Scientist: The target is a VRR-NUC domain-containing protein from Bacillota, and the binder is a nanobody.

Target sequence: MLEKELEGLLREETRRQGGRCFKWTSPGNTGVPDRIVILPKGKVGFVELKQAGKKPTRNQVLQLNRLLKLGCRVYLLDREVDIKEVLADIAKGGRPGARWKEQRL

Starting design: QVQLQESGGGLVQAGGSLRLSCAASERIFSNYFLGWYRQAPGKEREFVATITPSGYTYYADSVKGRFTISRDNAKNTVYLQMNSLKPEDTAVYYCAAFEYSDDDYTEYWGQGTQVTVSS

Co-folded model of the target and the binder:
């Protein structure tokens, strides 16, 4: 599956759950996650999209780890079958990020 | 502008099969995610299935294994093959198309076709 199609499936499921899935850029901060997902009641998660078998770059790992350390929910999404689980985890709210999204340098 | 027209609805006995078709008025490639939604009386409209431009399919849990979405790009048509039908599948079925851009999306809806599953 192409990364753009996985992104579209994430956007569709986010919309169906009453949320918004925004493209994110941060000038001067290379490697920030591709998407900010906001679900009803202010539930926020940061999602990096990859084709299956692709790994995040070093700068992407650094940015994901910084967000995780700040208490954000952070995800690496590379399969369409995981979309509902990711959104369900974001909807829980609170501080613990999804464990399968944790990255090590 | 995309206009969508469903066909193939009807009355069918439980355990039976039905195939819905949705014709689009123009090309539905590249940025369009095509799908089927349904609405039973007194309930909110719910997602059934979607198919990506390249043909990847995604299903609601309630229909997985029983329903198959497909597309014929040459005919600008999307299909929903519904097998092992249950009375709970009774609803108006809507074809939908979603065109995504970087910042927004546009949605297009058909008029719907009735599917009634009797026991």
């Amino acid at each position: 599956m192409l990364e753009k199609e996985l992104e579209g499936l994430l956007r569709e499921e986010t919309r169906r759950q009453g949320g918004r899935c925004f493209k994110w850029t941060s000038p001067g901060n290379t490697g920030v996650p591709d998407r900010i997902v906001i679900l009803p009641k202010g539930k926020v998660g940061f999602v990096e999209l990859k084709q299956a078998g692709k790994k995040p770059t070093r700068n992407q790992v650094l940015q994901l780890n910084r967000l995780l350390k700040l208490g954000c929910r952070v995800y690496l999404l590379d399969r369409e079958v995981d979309i509902k689980e990711v959104l369900a985890d974001i909807a829980k709210g609170g501080r613990p990020g999804a464990r399968w999204k944790e990255q090590r340098l | 502008q995309v206009q969508l027209q469903e066909s193939g609805g009807g009355l069918v006995q439980a355990g039976g099969s039905l195939r819905l078709s949705c014709a689009a008025s123009e090309r539905i490639f590249s940025n369009y995610f095509l799908g089927w939604y349904r609405q039973a009386p007194g309930k909110e409209r719910e997602f059934v299935a979607t198919i990506t431009p390249s043909g990847y399919t995604y299903y609601a849990d309630s229909v997985k294994g029983r329903f198959t979405i497909s597309r014929d790009n040459a005919k600008n048509t999307v299909y929903l093959q519904m097998n092992s039908l249950k009375p709970e599948d009774t609803a108006v079925y809507y074809c939908a198309a979603f065109e995504y851009s970087d910042d927004d999306y546009t949605e297009y809806w058909g008029q719907g076709t009735q599917v009634t599953v009797s026991s």

How does the starting design sit?

Colleague: It lies along a target helix. Numbering runs sequentially along each chain, without an antibody scheme. Binder Phe33 in CDR1 rests on target Glu5, Gly8, Leu9 and Glu12. CDR2 reaches target Met1, Glu5, Leu9, Glu12 and Glu80, while CDR3 meets target Arg11 and Arg15. Framework Tyr37 and Phe47 lie against target Arg16. All structures and binding effects here are computed predictions, not experimental measurements.

Scientist: What does p.Thr50Phe/p.Tyr56Phe in CDR2 do?

Colleague: Predicted binding is far weaker. Binder Thr50 originally hydrogen-bonds to target Glu12, and Tyr56 to the backbone of target Met1. The variant cannot be placed reliably. Losing both hydroxyls or adding bulk at position 50 could be responsible.

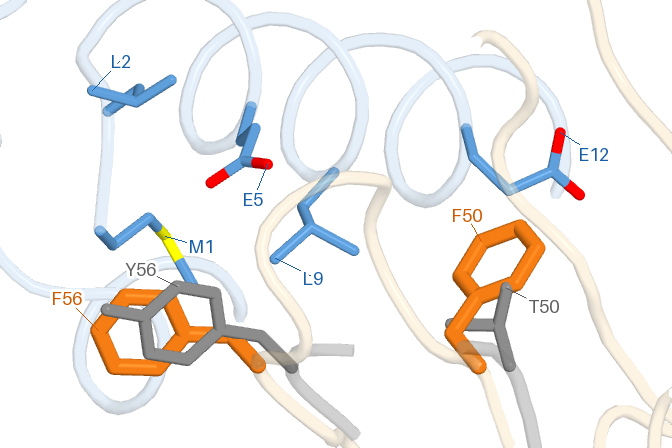
The p.Thr50Phe/p.Tyr56Phe changes, with old side chains gray, new ones orange, and target residues including Met1 and Glu12 blue. Here and below, any dashes link polar atoms that lie close in one sampled model; only those that persist from model to model count as bonds in the text.

Scientist: And p.Ser54Tyr, in the same loop?

Colleague: Predicted affinity decreases. Serine hydrogen-bonds to target Glu5 through its backbone and side chain, whereas tyrosine only leans on target Lys4 and Glu5. New CDR3 contacts apparently fail to compensate, suggesting that a small polar residue suits this spot.

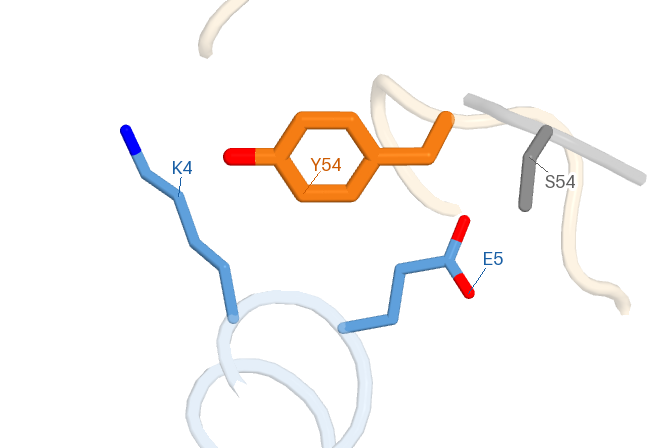
The p.Ser54Tyr change beside target Lys4 and Glu5.

Scientist: What about p.Phe33Asn/p.Phe98Asp, in CDR1 and CDR3?

Colleague: This is expected to be a much weaker binder. It removes both the ring lying along the target helix and the ring against target Arg15, and no dependable pose emerges. Lost nonpolar packing is a plausible cause, though the changes cannot be separated.

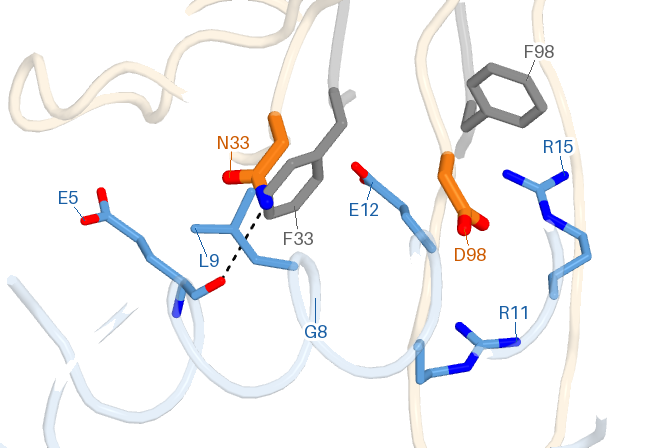
The p.Phe33Asn/p.Phe98Asp changes with target Glu5, Leu9, Glu12 and Arg15.

Scientist: How does p.Phe98Val fare?

Colleague: The modelled interface improves, making this the current lead. Valine keeps the contact with target Arg15, while binder Tyr100 gains hydrogen bonds to target Glu12 and Arg15. Binder Phe33 and Tyr37 give up some contacts, but the smaller nonpolar residue may let CDR3 settle more closely.

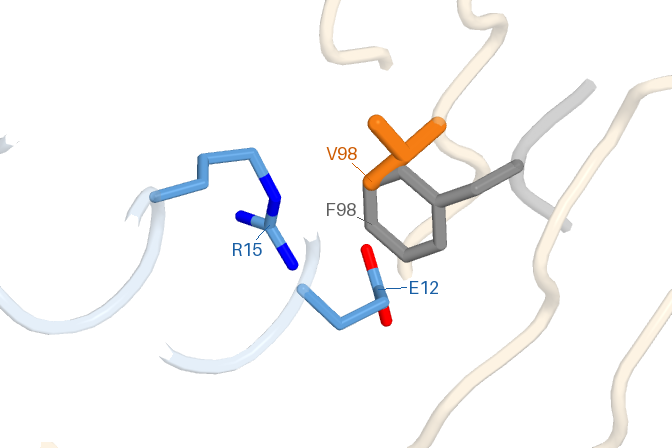
The p.Phe98Val change near target Glu12 and Arg15.

Scientist: From there, what does p.Asp103Gln/p.Tyr105Glu do in CDR3?

Colleague: Predicted binding is weaker. Binder Asp103 forms a salt bridge with target Arg35 and contacts target Arg20, Phe22 and Lys23, but glutamine holds no steady contact. Binder Tyr105 rests on target Arg15, whereas glutamate only grazes target Arg11. The pose shifts, and either loss could contribute.

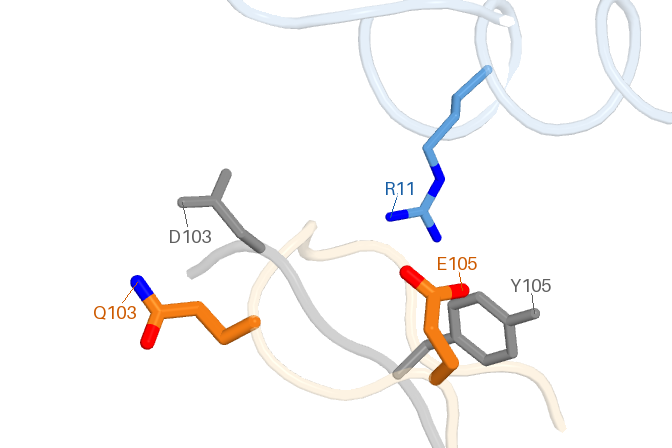
The p.Asp103Gln/p.Tyr105Glu changes near target Arg11, with the old binder overlaid on the new pose.

Scientist: And p.Glu107Tyr, further along CDR3?

Colleague: The modelled interface deteriorates. A salt bridge with target Arg15 gives way to a hydrogen bond with target Glu12, and binder Tyr37 loses contacts with target Arg15 and Arg16. The negative charge probably helps secure this end of the helix.

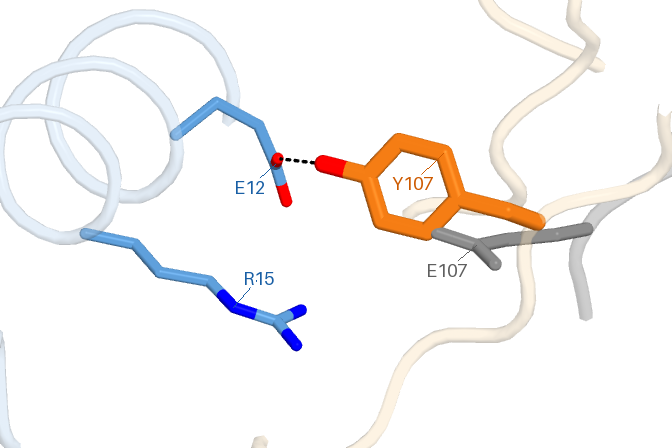
The p.Glu107Tyr change near target Glu12 and Arg15, with the old binder overlaid on the new pose.

Scientist: What follows from p.Ser30Arg/p.Ser101Asp?

Colleague: Predicted affinity is about the same, so neither change is kept. CDR1 position 30 has no lasting target contact either way. In CDR3, serine brushes target Arg11, while aspartate pairs with target Lys4. The pose shifts and contacts with target Arg15 and Arg16 are lost, perhaps cancelling that gain.

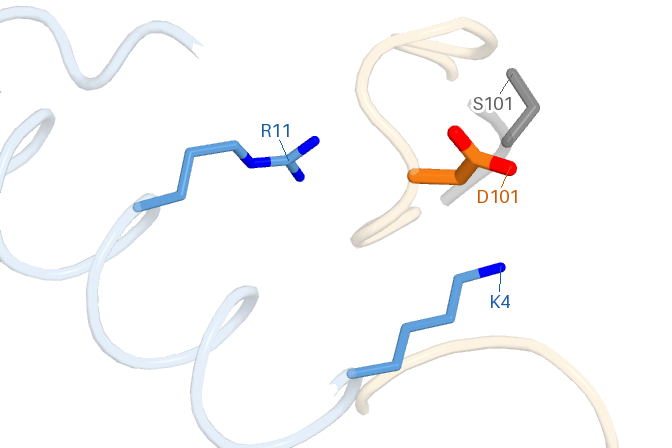
The p.Ser101Asp change near target Lys4 and Arg11, with the old binder overlaid on the new pose.

Scientist: What about p.Phe33Arg/p.Tyr100Gly?

Colleague: Predicted affinity decreases sharply, with no trustworthy pose. The binder gives up Phe33's packing against target Gly8 and Glu12, plus Tyr100's contacts with target Arg11, Glu12 and Arg15. Glycine may also loosen CDR3.

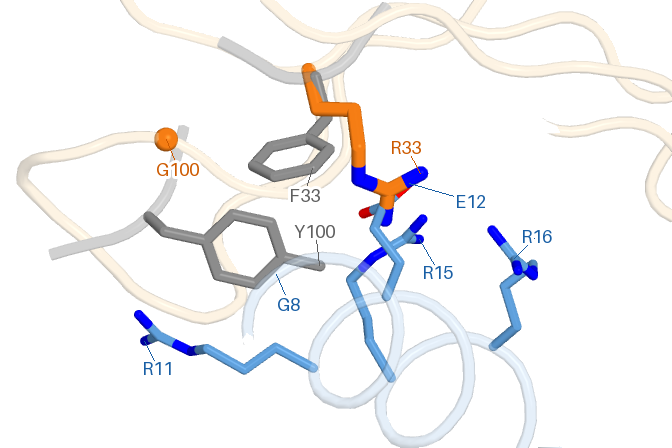
The p.Phe33Arg/p.Tyr100Gly variant laid onto the earlier pose, near target Gly8, Arg11, Glu12 and Arg15.

Scientist: And p.Asp104Ser in CDR3?

Colleague: Predicted binding is essentially unchanged, and the current lead stays. A salt bridge with target Arg20 is exchanged for a backbone hydrogen bond to target Arg11, so this charge seems dispensable.

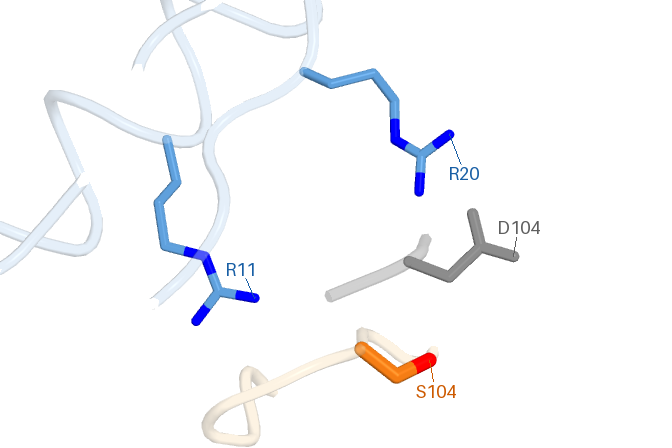
The p.Asp104Ser change with target Arg11 and Arg20.

Scientist: What does the step p.Thr50Arg give?

Colleague: The modelled interface deteriorates severely. Threonine only just reaches target Glu12 in the current lead, and the arginine variant has no reliable placement. Although arginine could pair with glutamate, there may be too little room for it.

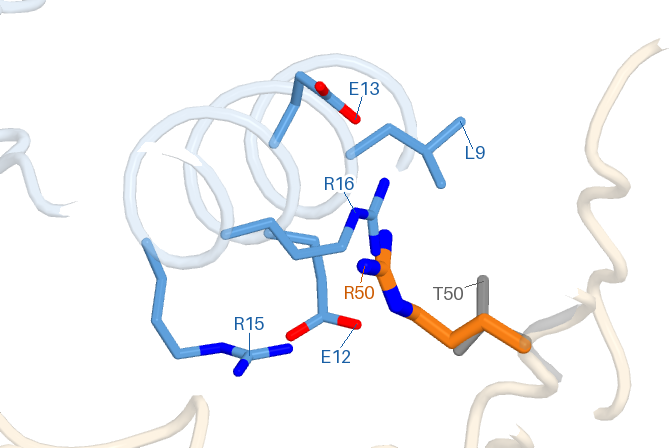
The p.Thr50Arg variant laid onto the earlier pose, near target Glu12, Glu13 and Arg16.

Scientist: How about p.Tyr56Arg?

Colleague: Predicted affinity increases, and the change joins the current lead. Tyrosine touches target Met1 and Leu9 and hydrogen-bonds to target Glu80. Arginine keeps only the Met1 contact, while binder Tyr58 takes over the Glu80 bond. A positive charge may suit this acidic neighbourhood.

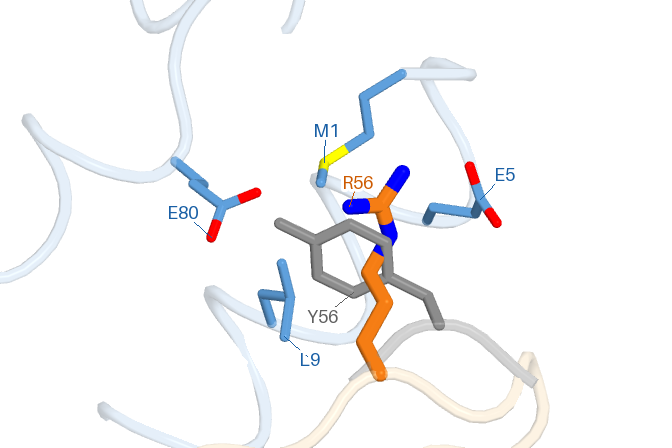
The p.Tyr56Arg change among target Met1, Glu5, Leu9 and Glu80.

Scientist: And p.Tyr105Leu?

Colleague: It is expected to be a far weaker binder. Both residues lie against target Arg15, but with leucine, binder Tyr37 and Val98 lose contacts with that arginine. Tyrosine's flat ring may help hold Arg15 where its other partners can reach it.

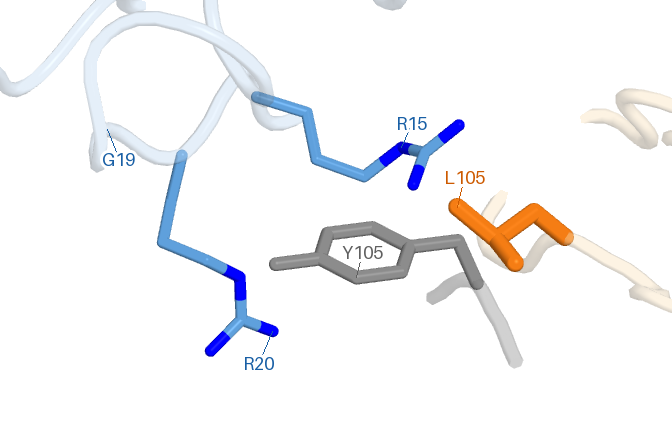
The p.Tyr105Leu change beside target Arg15, Gly19 and Arg20.

Scientist: What happens with p.Thr52Val/p.Tyr100Trp?

Colleague: Predicted binding is stronger, and both changes carry forward. In CDR2, valine nestles against target Leu9, which threonine hardly reaches. Tryptophan spreads over target Arg11, Glu12 and Arg15, keeping a hydrogen bond to Glu12 while losing tyrosine's others. Binder Asp103 also gains a salt bridge with target Arg11. Better packing may explain the gain, but neither change can be credited alone.

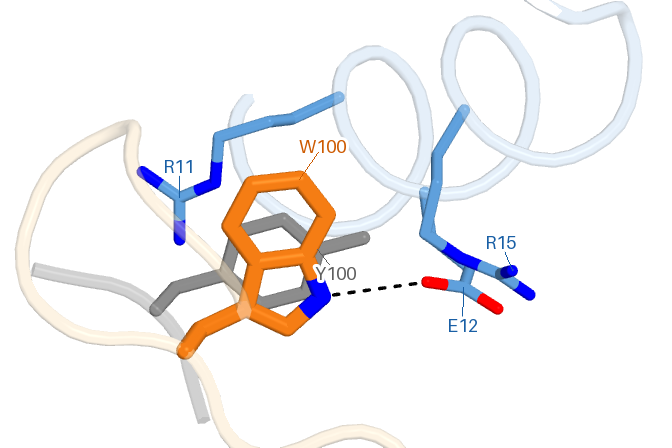
The p.Tyr100Trp change against target Arg11, Glu12 and Arg15.

Scientist: And p.Thr50Tyr/p.Tyr58Lys in CDR2?

Colleague: Predicted binding is much weaker, and the pose is uncertain. Binder Thr50 skims target Arg16, while Tyr58 rests on target Leu9 and Glu80. Crowding at position 50 would fit the earlier steps, though losing the ring at 58 may also matter.

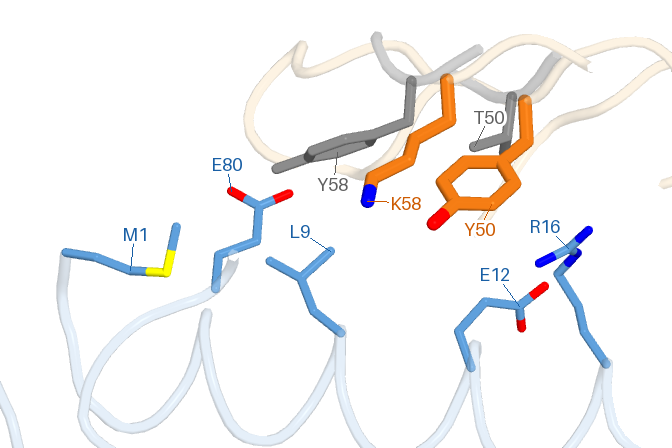
The p.Thr50Tyr/p.Tyr58Lys changes with target Leu9, Glu12, Arg16 and Glu80.

Scientist: What does p.Glu107Tyr do on the current lead?

Colleague: Predicted affinity decreases greatly. The salt bridge with target Arg15 disappears again, and tyrosine now scarcely meets target Glu12. The pose shifts and binder Tyr37 loses its arginine contacts, supporting an anchoring role for the glutamate.

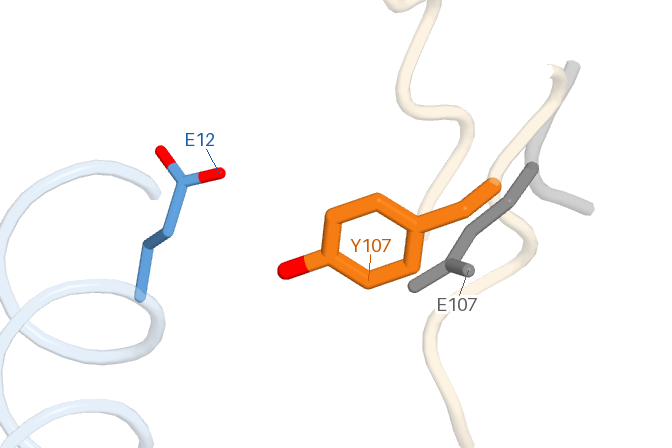
The p.Glu107Tyr change near target Glu12, with the old binder overlaid on the new pose.

Scientist: How about p.Asp102Tyr in CDR3?

Colleague: This is expected to be a much weaker binder. Either residue hydrogen-bonds through its backbone to target Arg11, and binder Arg56 even gains a salt bridge with target Glu80. The contacts don't explain this result.

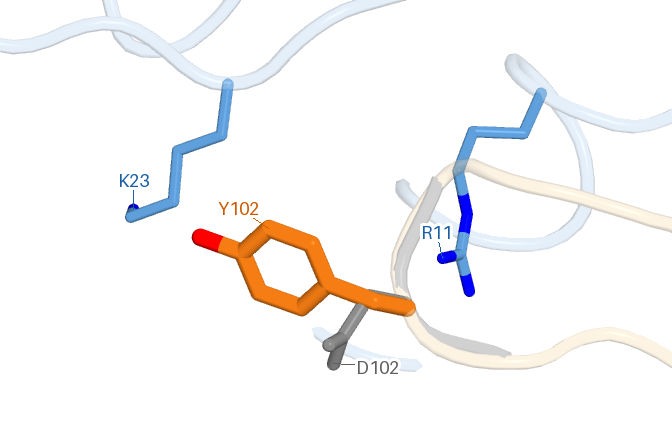
The p.Asp102Tyr change near target Arg11 and Lys23.

Scientist: And p.Phe33Ser/p.Tyr58Leu?

Colleague: The modelled interface deteriorates markedly. Serine replaces ring packing on target Glu12 with a hydrogen bond. Leucine also meets that glutamate, abandoning tyrosine's contacts with target Leu9 and Glu80, and binder Trp100 loses its Glu12 bond. The smaller side chains probably cover the helix less well.

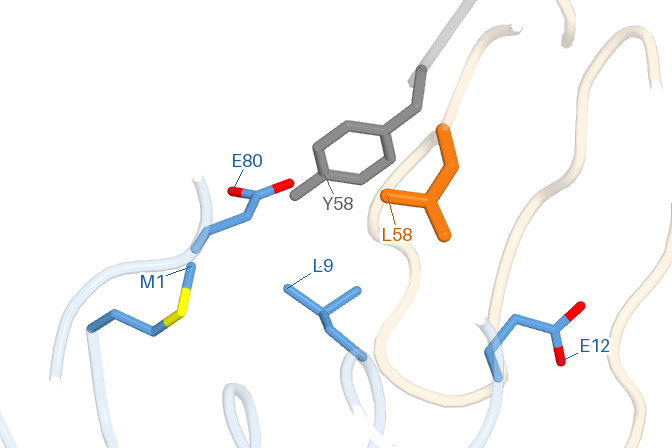
The p.Tyr58Leu change among target Met1, Leu9, Glu12 and Glu80.

Scientist: What does p.Val98Asp do?

Colleague: Predicted binding is far weaker, with no dependable placement. Valine sits against target Arg15, so an acid might look attractive. However, target Glu12 is also close, and burying a charge here may cost more than pairing returns.

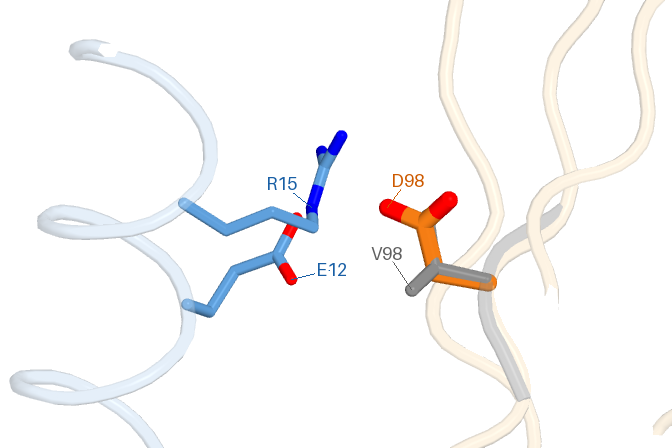
The p.Val98Asp variant laid onto the earlier pose, near target Glu12 and Arg15.

Scientist: And p.Arg56Phe?

Colleague: Predicted affinity decreases steeply. In the current lead, arginine touches target Met1 and forms a salt bridge with target Glu5. Phenylalanine lies against target Met1 and Glu80, and the pose shifts, shedding contacts with target Arg15 and Arg16. This position seems to need a polar group for the nearby glutamates.

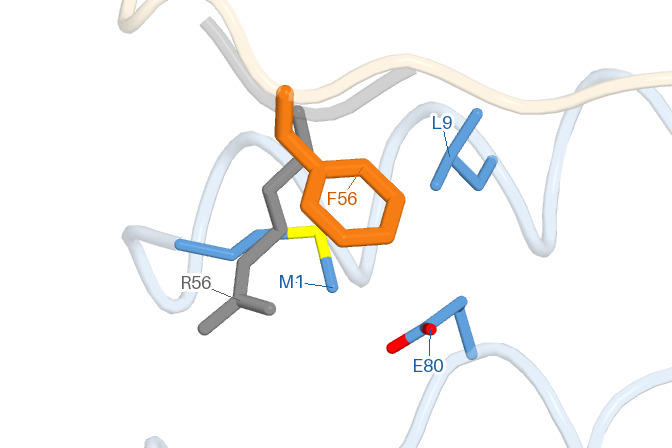
The p.Arg56Phe change near target Met1, Leu9 and Glu80, with the old binder overlaid on the new pose.

Scientist: Which design is best overall?

Colleague: The one carrying p.Thr52Val/p.Tyr56Arg/p.Phe98Val/p.Tyr100Trp. It is expected to be a far stronger binder than the start, and its interface is modelled with confidence.

Final design: QVQLQESGGGLVQAGGSLRLSCAASERIFSNYFLGWYRQAPGKEREFVATIVPSGRTYYADSVKGRFTISRDNAKNTVYLQMNSLKPEDTAVYYCAAVEWSDDDYTEYWGQGTQVTVSS

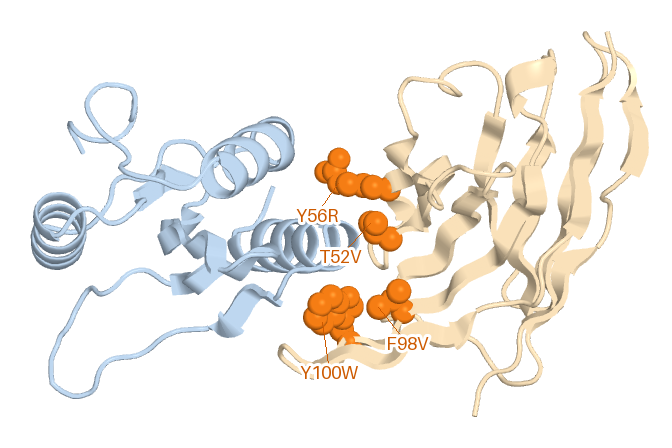
The whole final complex, with the target pale blue, the binder pale orange and side chains that differ from the start as orange spheres.

Scientist: So what does this target want from a binder?

Colleague: The predictions favor aromatic cover over the helix, with matching charges on either side. Binder Phe33 and Trp100 cover target Glu12, and binder Val52 and Tyr58 meet target Leu9, although these positions change only in pairs. Target Arg15 suits a compact nonpolar residue at binder position 98, tyrosine at 105 and glutamate at 107, with framework Tyr37 and Phe47 against neighbouring target Arg16.

On the acidic side, the predictions favor binder Ser54 and Arg56 facing target Glu5. On the basic side, they favor binder Asp103 between target Arg11 and Arg35, and aspartate over tyrosine at binder position 102. Binder positions 30, 101 and 104 appear more tolerant.

They disfavor bulk at binder positions 50 and 54, aspartate at 98, phenylalanine at 56, losing the charge at 107, and removing the rings at 33, 58, 100 or 105. A nearby opposite charge is not enough to justify a change, because the side chain must also fit.